The starting design was an 82-residue minibinder directed at a DUF3617 family protein from a Rhodospirillaceae bacterium. All structures and outcomes described here were computed, and none was measured in an assay.

Target sequence: MQHIPRAILSFALALGLAAPALAKTETIKGTSCWTGKLDMIATTKKDMGWTYKLDFTWLAEGNDKDKSLSGRCVGSGGMVGGKYQSSPFFCTINAADGSSYMSRGMGSPKGAKSTLFGGTGAFAGVTGTVTGGPAVKMHAPKGSFARCRADVVVRTLPD

Starting binder sequence: MTPKEEFDALLDSLSPKQSSLVALVAFYANRGMMDSAEEAARRLEETPARSPEQRAKLMELARWILENPDEDIDSYPESKAQ

Modelled complex:
């Protein structure tokens, strides 16, 4: 709900009418699949750390298919006493028109959450979140890994 | 080369974009989401390939996945031997 305060009405007599900014929020369901390689160190089968670089394609569902994205992520993770640690990551995300943004977040086999920043082009000023479900193991060439995850993108673009 | 070796070589030759799209085709097909699987396959075909031969082999795999949505992709080499 937007209200025009009295100060804005008084200022309009100075010939400078400012319309309120109309942020638009989209909620887009899709699936990301990514492939990459781990750089891993370990002392036991239960105690290890890793970094990764991955490439992904995110395919938006249904009528939103033209909003599909691709990009790259870097991240890290580990296992301490057999317990998976949350995996911090950063991603670049690119649209077909060359506009881009970044995300940063935490992931695990059971889910992921991230926030959006660093928008360019059509995404200038973007904010939002991505919430991902469980990662599903996919077939991958030797020495690499592949996973897919259903995701929901909630992003807000300035007008 | 055996069918398994040809399959492994194909997968090793894929660009990152090709790899992620093949995974999307398989992911959606295995869930019975065939409209999404077909869309992923169309995008896969549009993705630049190293050669016409690589594209042909990759699209043969993608079509097999679409036609065999309940199969593990690891079954593909055996299907080619028949």

The binder's helix 2 lay across the target's strands. Binder L24 rested against target T31, C33, T57 and L59, while S20 and Y28 hydrogen-bonded to target T57 and T31, respectively. On one side, helix 3 met target L59 and K65. On the other, helices 1 and 5 met the target loop carrying H139 and P141. Each mutant was compared with the parent sequence, meaning the best design up to that point.

## Mutant 1: A40S

A40S was predicted to bind far more weakly and was dropped. The helix 3 alanine had only grazed target L59, and with serine the binder could not be placed reliably. So slight a contact does not explain the loss, though alanine may have supported the binder's own helical packing.

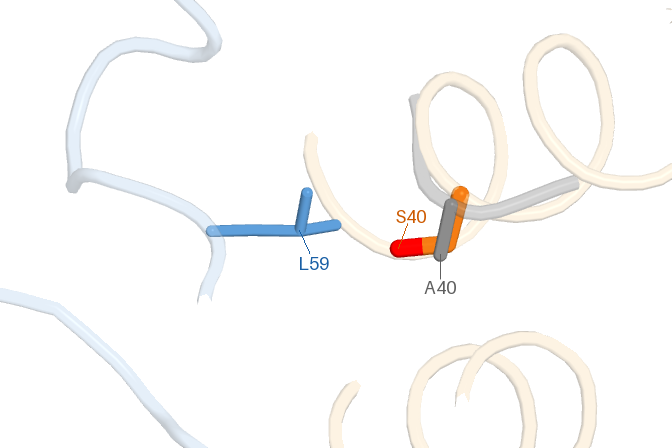
A40S beside target L59, with the old side chain in gray, the new one in orange and target residues in blue. Throughout, dashed lines are the polar contacts of just the one model drawn; only those that persist from model to model count as bonds in the text.

## Mutant 2: D12E+S20L

With D12E+S20L, the modelled interface deteriorated sharply, and neither edit was kept. Binder E12, in helix 1, only brushed target P141 and K142. L20 spread over target C33, W34, T35 and D55 to T57 but lacked serine's hydrogen bond to T57, and its neighbours S19 and L21 lost their contacts. Leucine may have crowded helix 2, although its effect was not isolated.

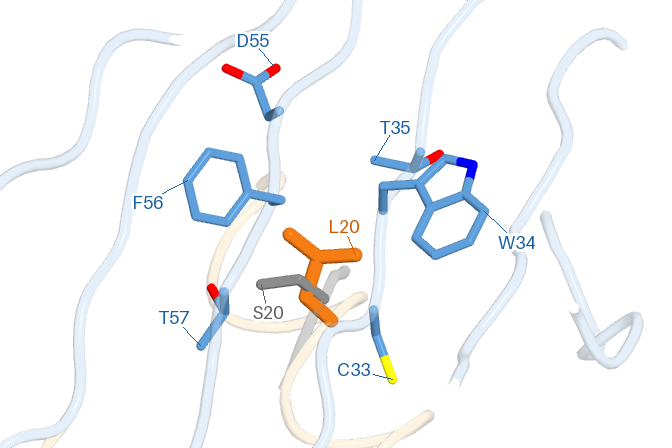
S20L with target C33, W34, T35, D55, F56 and T57.

## Mutant 3: I73L

I73L left predicted binding essentially unchanged and was not adopted. Both side chains lay against target H139 from helix 5, suggesting that this contact was indifferent to where the chain branched.

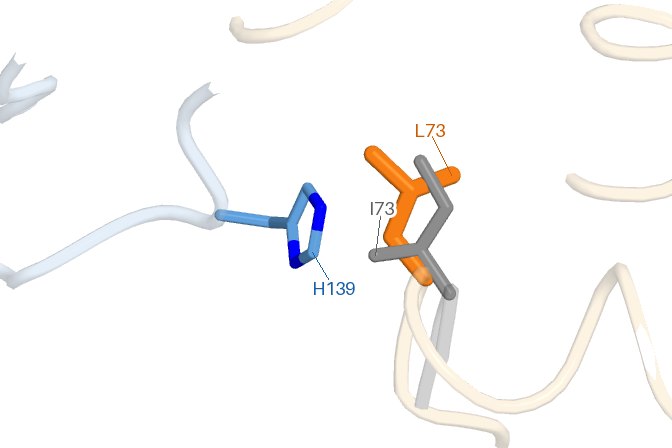
I73L next to target H139.

## Mutant 4: S20D+R31D

S20D+R31D was expected to hurt badly, and the parent sequence stayed. Binder S20 had hydrogen-bonded to target T57, and binder R31, further along helix 2, had skimmed target V136. No dependable complex emerged with the aspartates. A negative charge near target D55 could be unfavorable, but either edit might have been responsible.

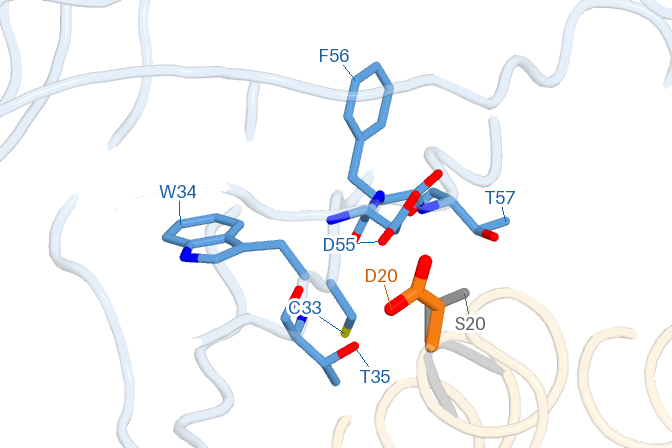
S20D laid onto the parent's pose, with target C33, W34, T35, D55, F56 and T57.

## Mutant 5: F27Y

Predicted binding improved with F27Y, which entered the parent sequence. The helix 2 ring lay against target T31, V136, M138 and C148 both before and after. The added hydroxyl formed no new hydrogen bond to the target, so the contacts leave the gain unexplained.

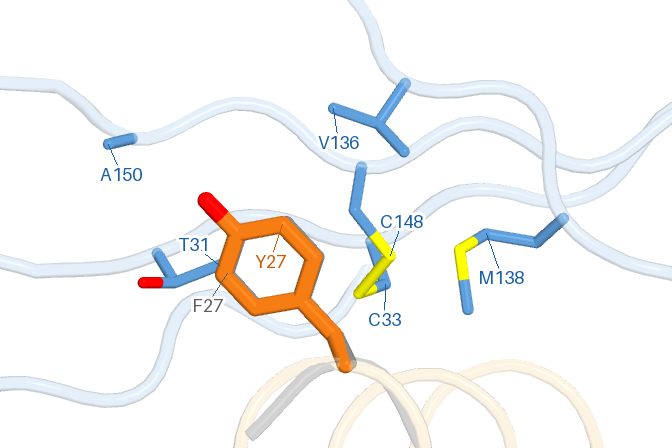
F27Y among target T31, C33, V136, M138, C148 and A150.

## Mutant 6: R43E

R43E was predicted to bind much worse and was discarded. From helix 3, arginine had leaned on target L59 and hydrogen-bonded to the backbone of K65. Glutamate made only glancing contact with L59 and S68, and binder Y28 and E39 also stopped packing against L59. A shorter, acidic side chain cannot donate that bond and probably suited the aspartate-rich target loop poorly.

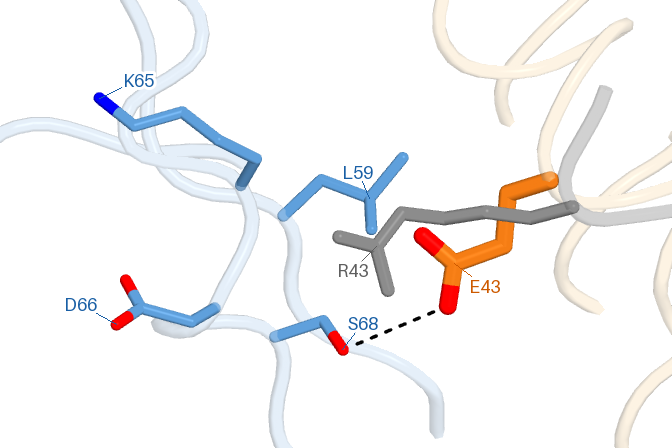
R43E near target L59, K65, D66 and S68.

## Mutant 7: S19V

The S19V mutant was predicted to bind more tightly and became the parent sequence. Serine, early in helix 2, had touched target T35. Valine kept that contact and also reached P141, while binder A23 gained contact with target M138. The branched, nonpolar side chain probably filled the space between strand and loop better.

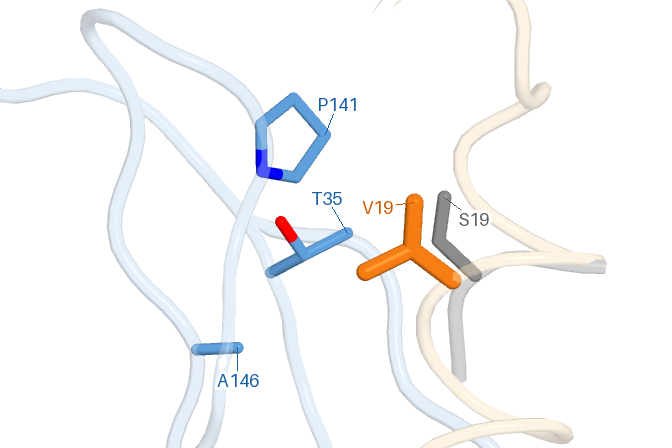
S19V with target T35, P141 and A146.

## Mutant 8: S20E

S20E greatly reduced predicted binding and was rejected. Serine had hydrogen-bonded to target T57, whereas glutamate left the binder without a credible placement. This edit came alone, and together with the leucine and aspartate mutants it suggested that the position had room only for a small side chain.

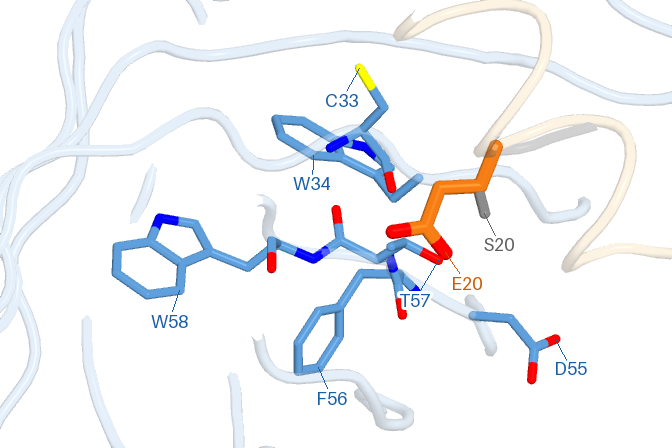
S20E laid onto the parent's pose, with target C33, W34, D55, F56, T57 and W58.

## Mutant 9: Y28W

Y28W was predicted to bind about as well as the parent sequence, so tyrosine stayed. Tryptophan kept a hydrogen bond to target T31, still lay against T31 and L59, and reached E61, but gave up tyrosine's bonds to the T31 and L59 backbone. Binder R43 gained a bond to target S68, while E39 left L59. These changes may have cancelled out.

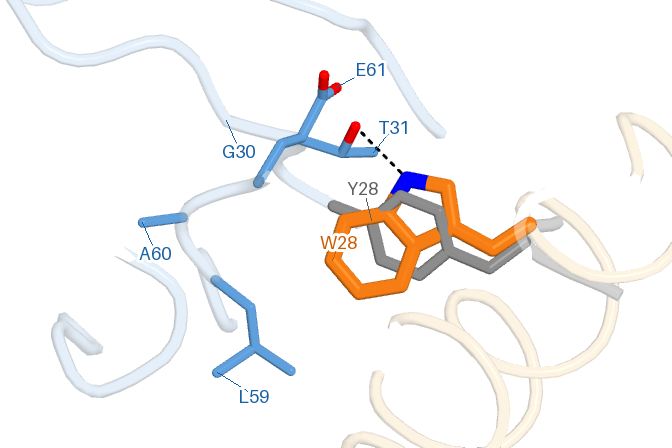
Y28W with target G30, T31, L59, A60 and E61.

## Mutant 10: D12T

D12T made no appreciable difference to predicted binding and was not retained. In this parent, binder D12 hydrogen-bonded to the backbone of target K142, whereas threonine merely brushed P141. Binder Y28 also lost its bond to the target L59 backbone. Neither bond appeared essential.

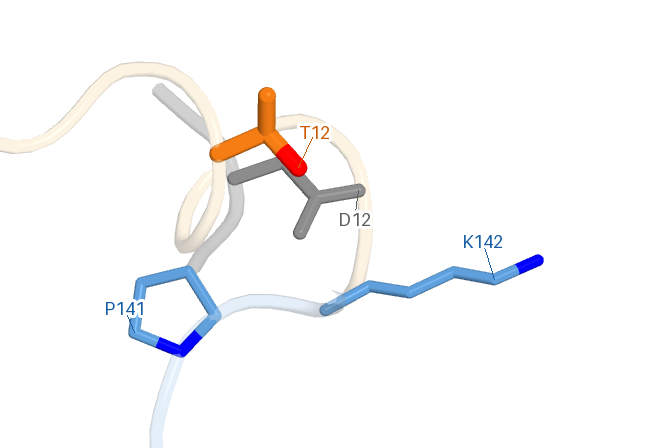
D12T beside target P141 and K142.

## Mutant 11: D12N

Predicted binding was about the same with D12N, and aspartate remained. Asparagine preserved the hydrogen bond to the target K142 backbone, suggesting that the negative charge contributed little despite the nearby lysine.

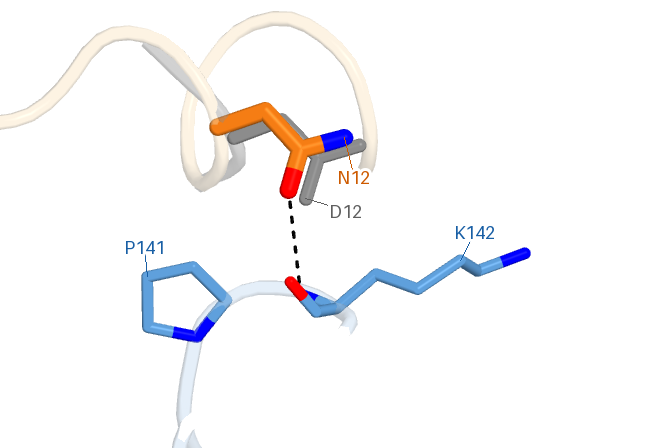
D12N beside target P141 and K142.

## Mutant 12: L11F+Y27S

The modelled interface improved with L11F+Y27S, and both edits were carried forward. In helix 1, leucine had only skimmed target H139 and P141, whereas phenylalanine settled against H139 and A140. S27 kept target C148 but gave up the ring's contacts with T31, V136 and M138. New hydrogen bonds joined binder R31 to target T31 and binder S36 to the target G62 backbone, and binder E39 shifted from target K65 to N63. The binder may have reseated slightly, but neither edit could be credited alone.

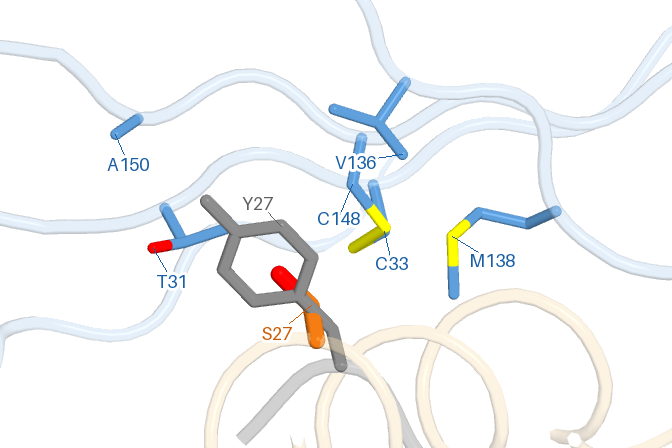
Y27S among target T31, C33, V136, M138, C148 and A150.

## Mutant 13: F11L+L24K

F11L+L24K was predicted to bind far more weakly and was set aside. Binder F11 had met target H139 and A140, and L24 had sat among T31, C33, T57 and L59. The mutant had no reliable bound arrangement. Earlier parents had tolerated L11, so burying a lysine on this uncharged patch was the likelier cause, though that was not tested separately.

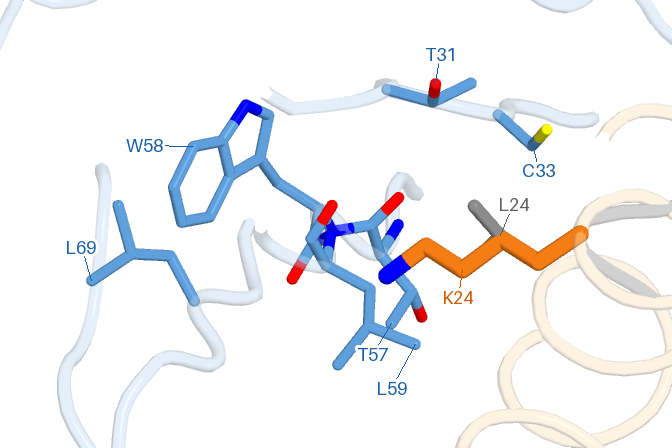
L24K laid onto the parent's pose, with target T31, C33, T57, W58, L59 and L69.

## Mutant 14: E39I

E39I was expected neither to help nor to hurt much, and it was not kept. Like glutamate, isoleucine reached target L59 and N63 from helix 3, so the charge seemed dispensable. Binder R43 lost its packing against target L59 and K65, and I73 left H139, perhaps offsetting any benefit from the more hydrophobic side chain.

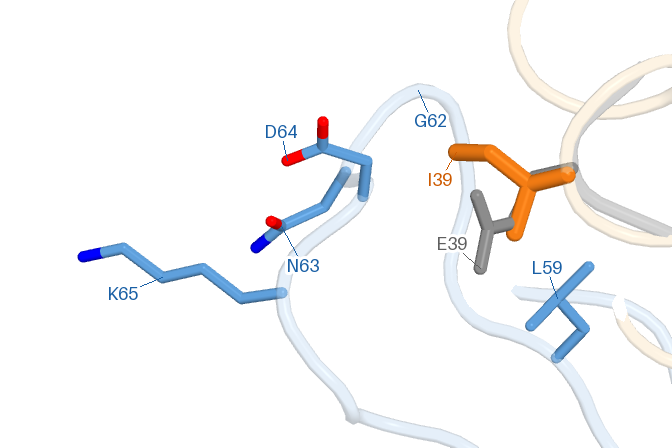
E39I with target L59, G62, N63, D64 and K65.

## Mutant 15: L24Y

With L24Y, predicted binding fell steeply, and leucine stayed. Leucine had nestled among target T31, C33, T57 and L59, but tyrosine yielded no trustworthy complex. The site probably needed a compact, nonpolar side chain, which would account for the lysine result too.

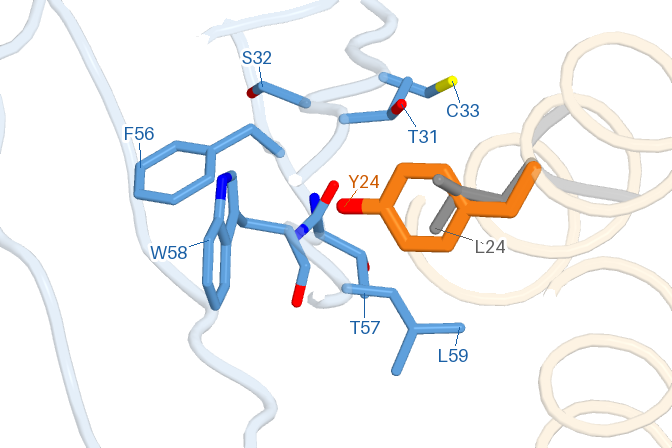
L24Y laid onto the parent's pose, with target T31, S32, C33, F56, T57, W58 and L59.

## Mutant 16: A40E

The A40E mutant was predicted to bind much worse and was dropped. Alanine had lightly touched target L59. Glutamate made no persistent target contact, and the binder adopted a different pose. As with serine, disturbed packing around helix 3 was a possible cause.

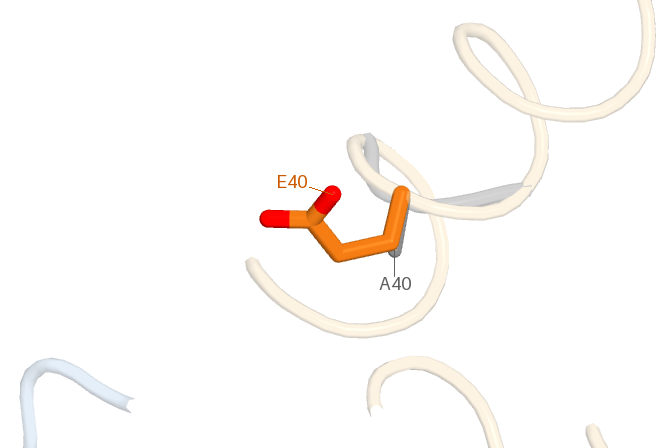
A40E with the old binder laid onto the new pose and no target residue close enough to draw.

## Mutant 17: D35A+A40F

D35A+A40F made the modelled interface deteriorate severely, and neither edit was adopted. In helix 3, A35 lost aspartate's faint contact with target G62 and N63, while F40 pressed against L59. Binder S20 traded its hydrogen bond to target T57 for one to the C33 backbone, and L21 left T57. The bulky ring may have shifted helix 2, though D35A could also have contributed.

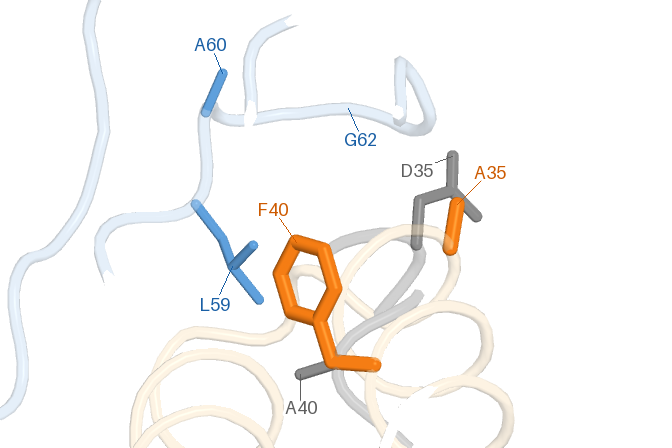
A40F+D35A near target L59, A60 and G62.

## The final design

The best design was mutant 12, which differed from the start by L11F+S19V+F27S. It was predicted to bind far better than the starting design, and its interface was modelled with confidence.

Final binder sequence: MTPKEEFDALFDSLSPKQVSLVALVASYANRGMMDSAEEAARRLEETPARSPEQRAKLMELARWILENPDEDIDSYPESKAQ

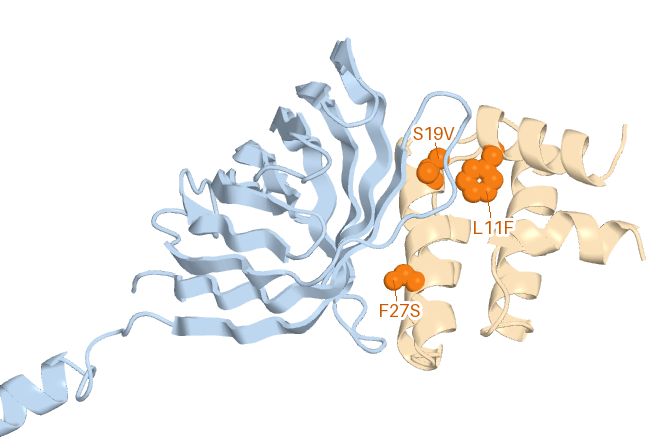
The final complex, with the target in pale blue, the binder in pale orange and the side chains that differ from the start as orange spheres.

## What the predictions favor

The predictions favored a helix lying close against the target's strands. Binder position 24 suited leucine over target T31, C33, T57 and L59, position 20 a small serine bonding to T57, and position 19 a valine bridging T35 and P141. Either tyrosine or tryptophan served at 28, beside target T31 and L59. In helix 3, the models preferred alanine at 40 and arginine at 43, reaching the target K65 backbone.

Phenylalanine at binder position 11, against target H139 and A140, was favored together with serine at 27, so that pair is best kept intact. Positions 12, 39 and 73 tolerated the single edits tried. The changes to avoid, on these predictions, were bulky or acidic residues at 20, tyrosine and probably lysine at 24, glutamate at 43, and replacement of A40, even by serine.